# Fitting a minibinder to a response regulatory domain

How can one small protein cover exposed tryptophans, follow a loop of small residues and also accommodate the charged groups nearby? That is the problem posed by this site on a response regulatory domain-containing protein from Actinomycetota. No experiment stands behind the structures or binding outcomes described here; all are computed predictions.

The target sequence: MPDVSDSTTNRKLKVLVYSDDVNVRQQVILALGRRPHPDLPELTYVEVATEPVVIQNMDAGHIDLVILDGEAVPAGGMGIAKQLKDEIYRCPPVIVLTGRPQDAWLATWSRAEAAVPHPIDPIQLAESVIALLRARVSA

The starting binder, a helical protein of 88 residues: HNKTRAEEEQLIFNKLKNAVSDIDLSSGAIRSLARIIVNMAKEDESPEELKDALLDMAEFIPDEKLKNKLKDKFSLIIKIYEEFKAEQ

The predicted pose of the binder on its target:
Amino acid sequence: MPDVSDSTTNRKLKVLVYSDDVNVRQQVILALGRRPHPDLPELTYVEVATEPVVIQNMDAGHIDLVILDGEAVPAGGMGIAKQLKDEIYRCPPVIVLTGRPQDAWLATWSRAEAAVPHPIDPIQLAESVIALLRARVSA
Amino acid sequence: HNKTRAEEEQLIFNKLKNAVSDIDLSSGAIRSLARIIVNMAKEDESPEELKDALLDMAEFIPDEKLKNKLKDKFSLIIKIYEEFKAEQ
């Protein structure tokens, strides 16, 4: 009979994607797809265009990874990342999308686990997401 | 008070963008500063607490020239903070 861990490994992982720009959200989802790695469960996406809805979803506690557009307006993803890391108990992994490669220090300041600069390299984004989600499901 | 948090952050972003227009800070950095200012004003934090937060952020900047240019702007940024806080 399957144990509790079997039901946990079969559930889909929820990835929150925050940007005010629908094209950015679509680029993220296209880069990752339904199942970016055979060792991971399928992903579902929660697309969010505004900061209050990011906070609402993170407070609800069912998000496995957060991708925040640092260039989003009016609320940039770097400040949101810092707030999530300051306020959310056992905050899930956070990836920030930086405006430039030299903005990586903002991701470090915010305590995001990874930074991916615009324009989004789908290979780099997928590698970061896969690594963080594999670590999470192993924990 | 009739403005949302996001509207206040955009207002402060515009003021900061003017204040730091001569240094190479990204929009993301300036938005992060705006968020610090609005959040700390809502918590009634002192200008000294803001200066400490600005110093902490600047320590993450690897480019020493950029870091020093931002530090040179701290008094102007604090003035923006004090004016915003007085309006609260």

The site includes the target's helical Trp105, Leu106 and Trp109, a loop around Pro74, and a patch formed by Glu51, Gly79, Ile80 and Gln83. Below, Glu51 and all residues numbered above 70 belong to the target, and the rest to the binder. Each variant is made from, and compared with, the best sequence so far, called the working design.

## 1. A29W and R31Y

In the binder's second helix, Ala29 rests against the target's Trp105 and Leu106, while Arg31 touches Val73 and hydrogen-bonds to the Pro74 backbone. What would you expect A29W with R31Y to do to binding?

Probably weaken it greatly. No reliable bound arrangement emerges, so the pair is dropped. The rings may be too bulky, but there are no contacts to confirm this.

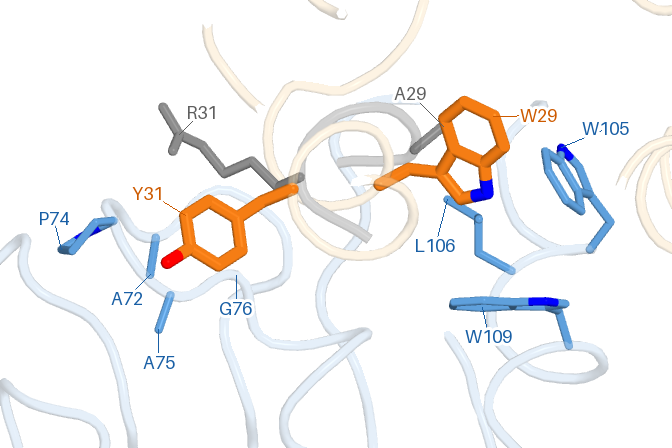
R31Y and A29W, with old side chains gray, new ones orange, and target residues including Pro74, Trp105 and Leu106 blue. In every panel, a dashed line is a polar contact in that particular model; the description keeps to bonds found in a majority of the models.

## 2. R31F and P62Y

Arg31 holds the target's loop, and the binder's Pro62 lies against Trp105. Are R31F and P62Y likely to harm binding?

Yes, the predicted harm is large. Phe31 meets Pro74 and Ala75 and Tyr62 still reaches Trp105, but Ala6 leaves Pro74, and Arg35 loses Ile80 and its hydrogen bond to Gly79. Accommodating the rings may unsettle these other contacts.

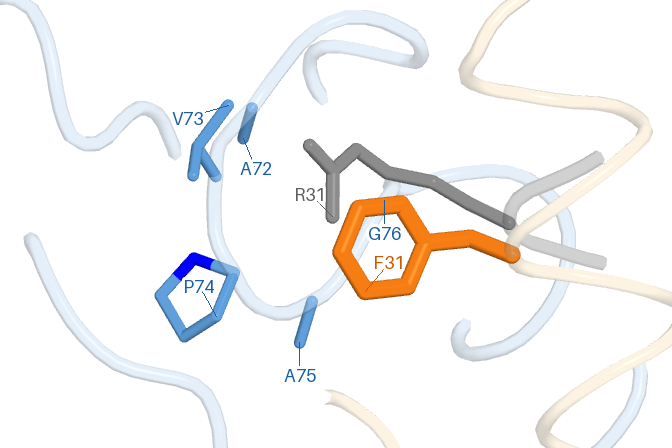
R31F beside the target's loop from Ala72 to Gly76.

## 3. A29F and R31L

A29F enlarges the methyl group facing Trp105 and Leu106, and R31L removes the charged group beside Val73 and Pro74. Is the pair deleterious?

Yes, it is computed to be strongly so. Phe29 adds Trp109 and Ile36 reaches Lys82, but Leu31 touches only Ala75, and Ala6 loses Pro74. Extra aromatic contact apparently cannot offset a poorer fit along the loop.

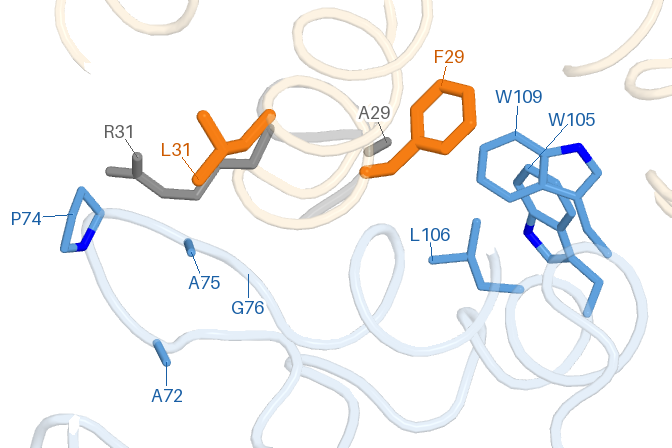
R31L and A29F with the target's Pro74, Ala75, Trp105, Leu106 and Trp109.

## 4. R31K and I61Q

R31K keeps a positive charge beside Val73 and Pro74, while I61Q makes a binder loop residue that touches Trp105 polar. Do they weaken binding?

Yes, severely in the prediction, which finds no convincing complex. Lysine lacks arginine's flat guanidinium group and glutamine is less oily than isoleucine, but neither can be singled out.

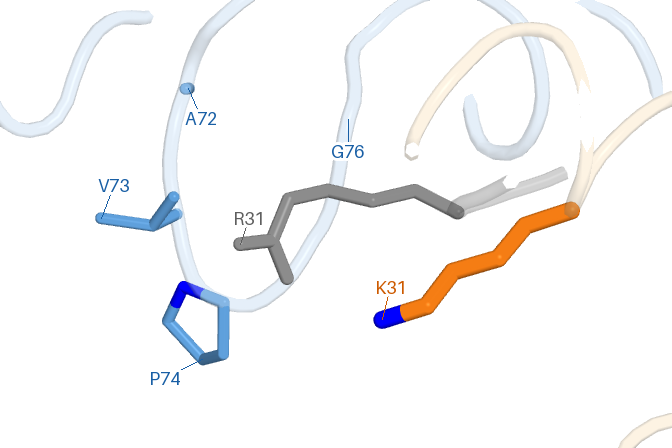
R31K near the target's Val73, Pro74 and Gly76.

## 5. R35E and I61K

Arg35, in the second helix, forms a salt bridge with the target's Glu51, lies over Gly79 and Ile80, and hydrogen-bonds to Gln83 and the Gly79 backbone. Ile61 touches Trp105. How would R35E with I61K change the interaction?

It is expected to become far weaker, and the binder cannot be placed with confidence. Repulsion between Glu35 and Glu51 is a plausible contributor.

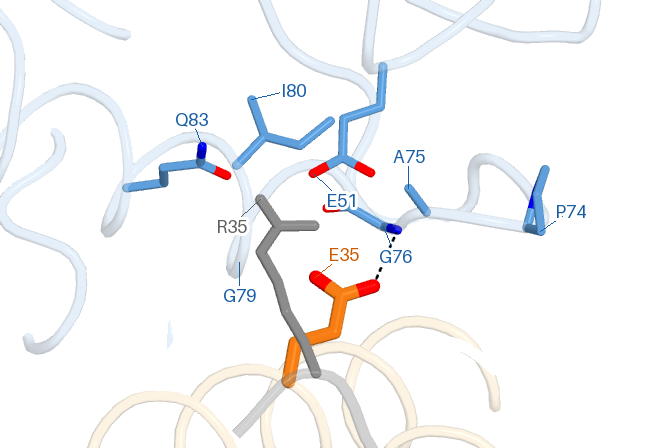
R35E among the target's Glu51, Gly79, Ile80 and Gln83.

## 6. A29Y and I36F

Ala29 faces Trp105 and Leu106, and Ile36, two turns along the helix, faces Trp109. Would you call A29Y with I36F beneficial, detrimental or neutral?

Highly detrimental, by prediction. Without a trustworthy bound structure, we can only suspect that the larger side chains hold the helix away from the tryptophans.

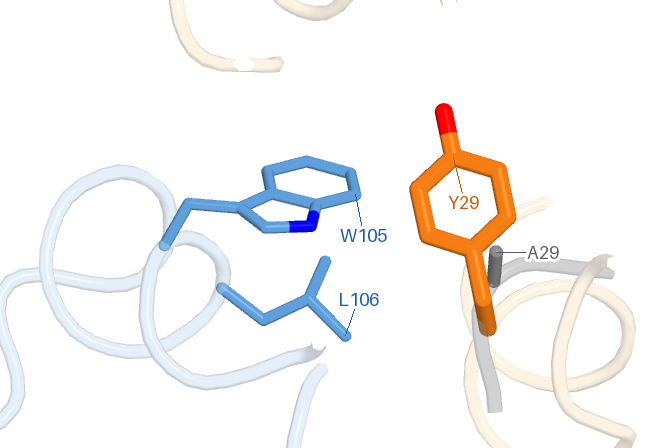
A29Y beside the target's Trp105 and Leu106.

## 7. A6L and M57D

Ala6, in the first helix, touches Pro74, and Met57, in the third, spans Trp105 and Trp109. What should A6L and M57D do to binding, if anything?

Probably weaken it. Leu6 only grazes Pro74, while Asp57 stays against both tryptophans and hydrogen-bonds to the Trp109 backbone. The binder shifts, gaining contacts through Asp24 and Leu25 but losing some through Ala29, Arg31 and Ser32. Sheltering a carboxylate against aromatic rings is likely costly.

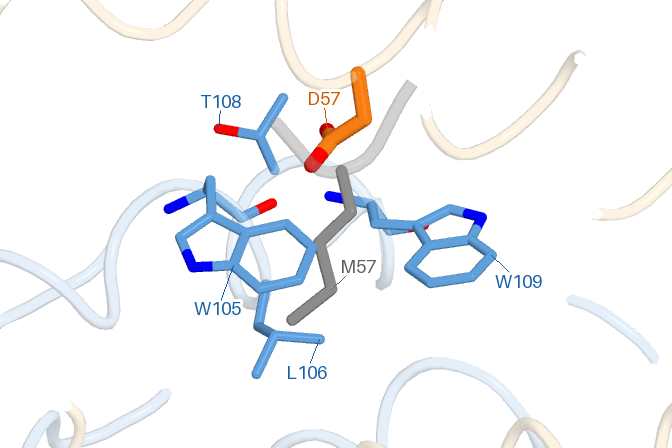
M57D near the target's Trp105 and Trp109, with the old binder laid onto the new pose.

## 8. R35K and I61R

R35K preserves the charge that pairs with Glu51, and I61R introduces one where isoleucine meets Trp105. Is this likely to be harmful?

Yes, likely very harmful. Lys35 keeps the salt bridge and the hydrogen bond to Gln83, and Arg61 touches Trp105. Despite gains elsewhere, the contacts from position 35 to Ile80, Arg31 to Val73 and Ala6 to Pro74 disappear. The salt bridge alone seems insufficient to preserve the fit.

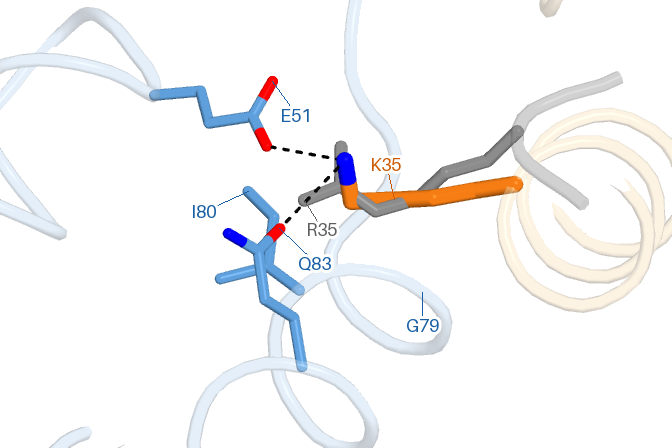
R35K with the target's Glu51, Gly79, Ile80 and Gln83.

## 9. E9N and F60Y

Glu9, in the first helix, hardly reaches Pro74 and Ala75, whereas Phe60, in the third, sits on Thr108 and Trp109. Are E9N and F60Y deleterious?

Yes, predicted binding is weaker. Asn9 meets Pro74, Tyr60 keeps both partners, and Ser26 and Arg35 gain packing, so the contacts do not explain the decline.

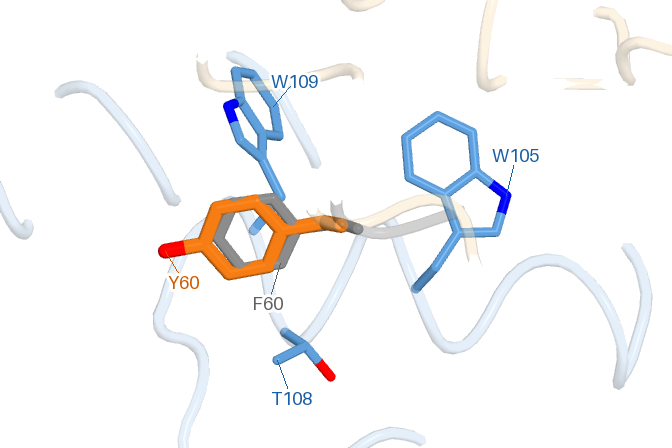
F60Y beside the target's Trp105, Thr108 and Trp109.

## 10. D24Y and R31Y

Asp24, in a binder loop, forms a salt bridge with the target's Arg100, and Arg31 engages Val73 and Pro74. Does combining D24Y with R31Y weaken binding?

Yes, by a wide computed margin. Tyr24 only brushes Arg100, Tyr31 scarcely meets Pro74, and Arg35 loses Ile80. Neither ring appears to replace the interactions it removes. The starting sequence remains the working design.

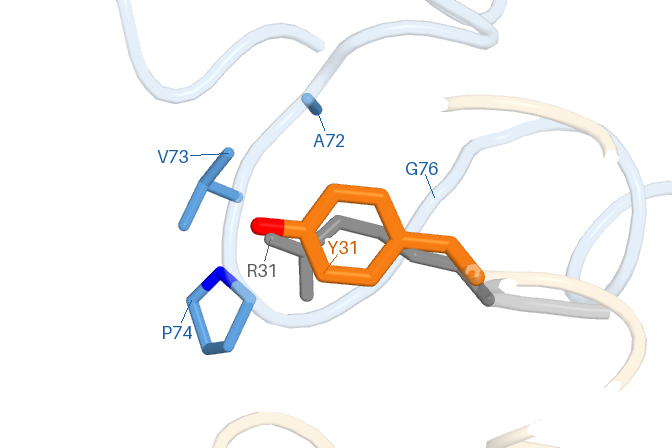
R31Y near the target's Ala72, Val73, Pro74 and Gly76.

## 11. E9L and R35F

E9L replaces the acid at the edge of Pro74 and Ala75, and R35F removes the polar links to Glu51, Gly79 and Gln83. How would they change the interaction?

They are predicted to strengthen it, and both enter the working design. Leu9 covers Pro74 and Ala75, and Phe35 lies against Glu51, Ala75, Gly79, Ile80 and Gln83. The binder's Arg5 now pairs with Glu51, and Asn39 hydrogen-bonds to Gln83. Glycine leaves room for a ring, so the pair may improve nonpolar packing while neighbours take over the polar duties.

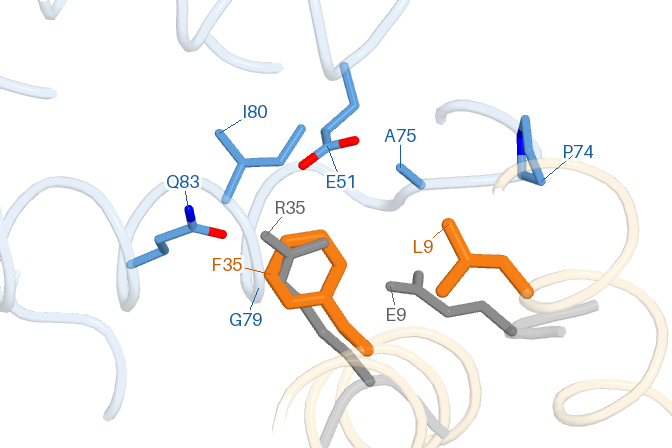
R35F and E9L with the target's Glu51, Pro74, Ala75, Gly79, Ile80 and Gln83.

## 12. D24T and S32V

Asp24 pairs with Arg100, and Ser32, in the second helix, touches Trp109. Which label fits D24T with S32V: beneficial, detrimental or neutral?

Beneficial, as modelled, and both are carried forward. Val32 reaches Met78 and Leu106 as well as Trp109, Thr24 only skims Arg100, and Ser27 gains a hydrogen bond to Glu71. Removing a hydroxyl from oily surroundings may help, though either substitution could be responsible.

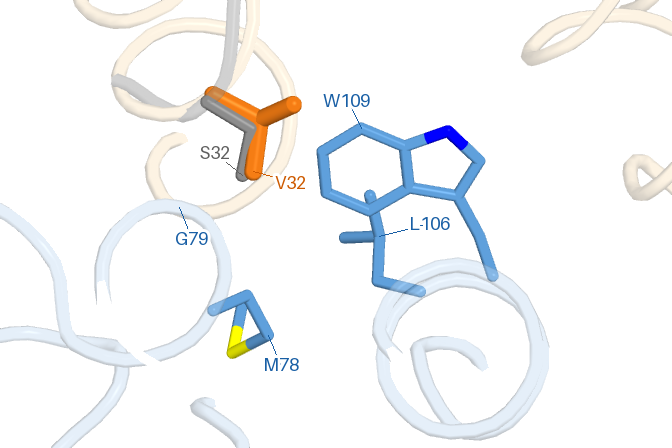
S32V among the target's Met78, Gly79, Leu106 and Trp109.

## 13. M57F and F60Y

Met57 touches both tryptophans, and Phe60 touches Thr108 and Trp109. What would you expect from M57F with F60Y?

Probably no real change in binding, so the working design stands. Phe57 adds Leu106 and Tyr60 adds Trp105, but Val32 loses Leu106. The packing seems to be redistributed without improving.

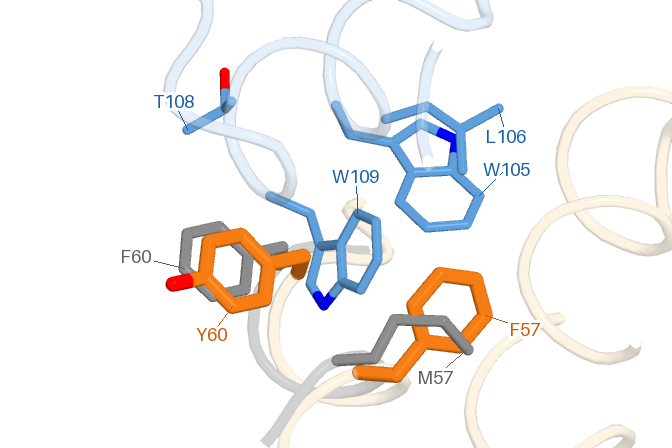
F60Y and M57F against the target's Trp105, Leu106, Thr108 and Trp109.

## 14. A29E and F60D

A29E and F60D place acids where alanine meets Trp105 and Leu106 and phenylalanine meets Thr108 and Trp109. Are they likely to hurt binding?

Yes, they are predicted to. Glu29 hydrogen-bonds to Gln102 and Trp105 but sits near the target's Asp103. Asp60 touches only Trp105, and Ser27 loses its bond to Glu71. Charge repulsion and lost aromatic packing probably outweigh the new bonds.

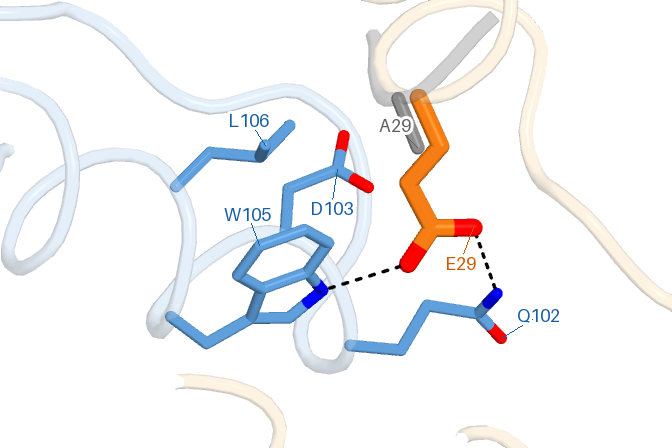
A29E beside the target's Gln102, Asp103, Trp105 and Leu106.

## 15. R31Y and I61F

In the working design, Arg31 lies along Val73 and Gly76 and bonds to the Pro74 backbone, while Ile61 touches Trp105. Is R31Y with I61F deleterious?

Yes, the computed loss is large. Tyr31 touches Val73 and Pro74, and Phe61 keeps Trp105, but Ser27 loses Glu71 and Ala29 loses Leu106. A six-membered ring at position 31 may fit the loop poorly enough to disturb its own helix.

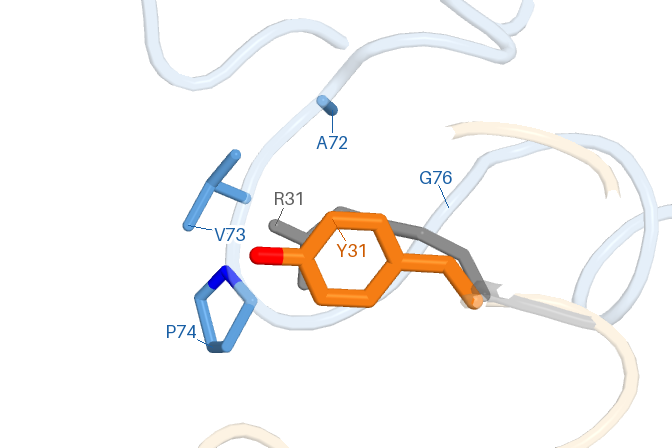
R31Y alongside the target's Val73, Pro74 and Gly76.

## 16. Q10I and I61D

Gln10, in the first helix, makes glancing contact with Val73 and Pro74, and Ile61 leans on Trp105. Do Q10I and I61D weaken binding?

No, predicted binding looks about the same, and neither is kept. Ile10 settles on Pro74 and Asp61 stays by Trp105, while Ala29 loses its packing and Arg31 its backbone hydrogen bond. Either these losses matter little or Ile10 compensates.

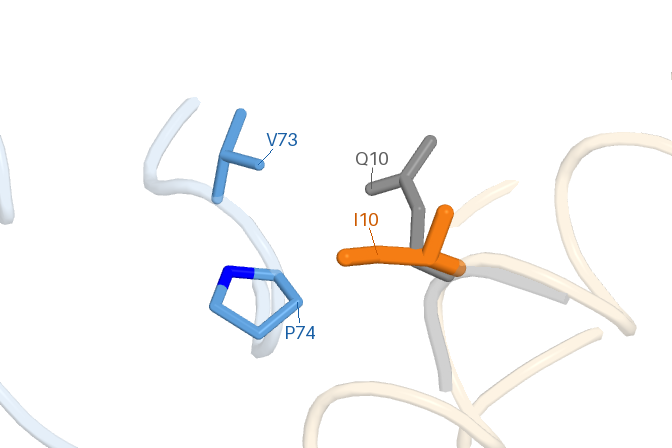
Q10I beside the target's Val73 and Pro74.

## 17. R31H and I61G

R31H shortens the side chain engaging Val73, Pro74 and Gly76, and I61G deletes one touching Trp105. How would they change the interaction?

They likely wouldn't change it much, and the working design stays. His31 keeps Val73 and Gly76 without the hydrogen bond. Gly61 hardly reaches Trp105, but the binder's Leu66 now does. Fitting the loop's shape may matter more than bonding to it.

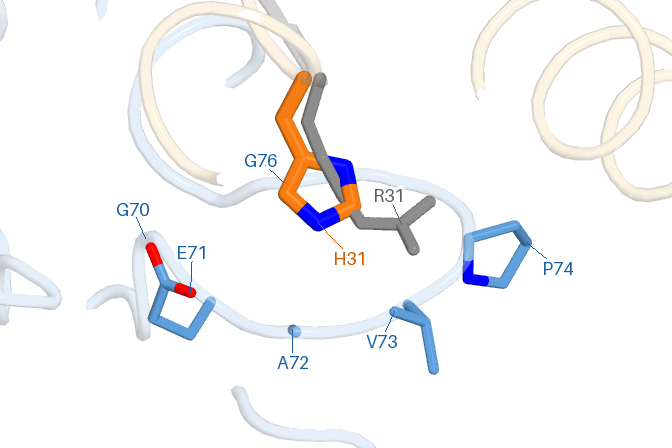
R31H with the target's loop, including Glu71, Val73, Pro74 and Gly76.

## 18. V32A and S46T

Val32 touches Met78, Leu106 and Trp109, while Ser46, in a binder loop, has no lasting contact with the target. Is V32A with S46T beneficial, detrimental or neutral?

Neutral, by prediction, so neither is adopted. Ala32 retains only Trp109, and Thr46 finds no steady partner. Valine's extra reach thus seems dispensable, and the gain in variant 12 may owe more to removing serine or to D24T.

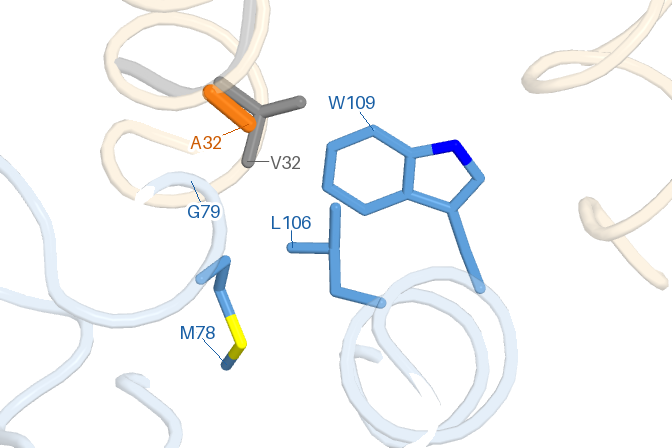
V32A among the target's Met78, Gly79, Leu106 and Trp109.

## What this target wants from a binder

The best design is variant 12, which carries E9L, D24T, S32V and R35F. It ranks far above the start, with a confidently predicted interface.

Its sequence: HNKTRAEELQLIFNKLKNAVSDITLSSGAIRVLAFIIVNMAKEDESPEELKDALLDMAEFIPDEKLKNKLKDKFSLIIKIYEEFKAEQ

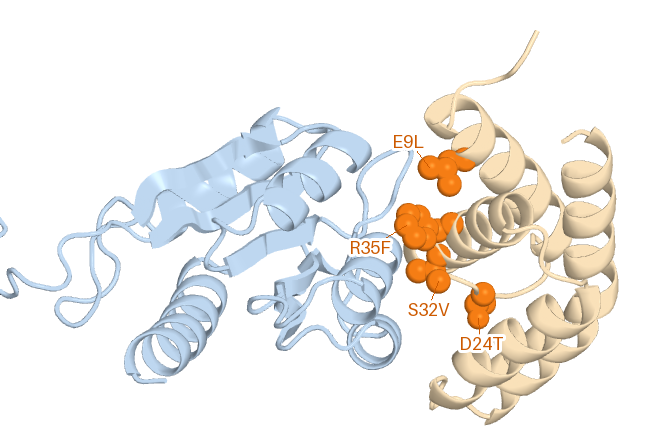
The final complex, with the target pale blue, the binder pale orange and the side chains that differ from the start as orange spheres.

The predictions favor an interface built on the binder's second helix. Position 29 does best as alanine against the target's Trp105 and Leu106, and position 32 accepts valine or alanine beside Trp109. Arg31 follows the loop at Val73 and Gly76, with histidine tolerated in the one pairing tried. Phe35 over Gly79 and Ile80 is favored together with Leu9 on Pro74 and Ala75.

Nonpolar Ile36, Met57 and Phe60 cover the tryptophans, assisted by Ile61 and Pro62, although position 61 can sometimes vary. Polar contacts complete the interface: Arg5 with Glu51, Ser26 with Asp103, and Ser27 and the Gly28 backbone with Glu71.

The predictions disfavor large residues at 29, acids at 29, 35, 57 and 60, and tyrosine, phenylalanine, leucine or lysine at 31. Because every variant pairs two substitutions, these preferences are inferences. Together they suggest that close nonpolar fit counts for more here than preserving any particular salt bridge.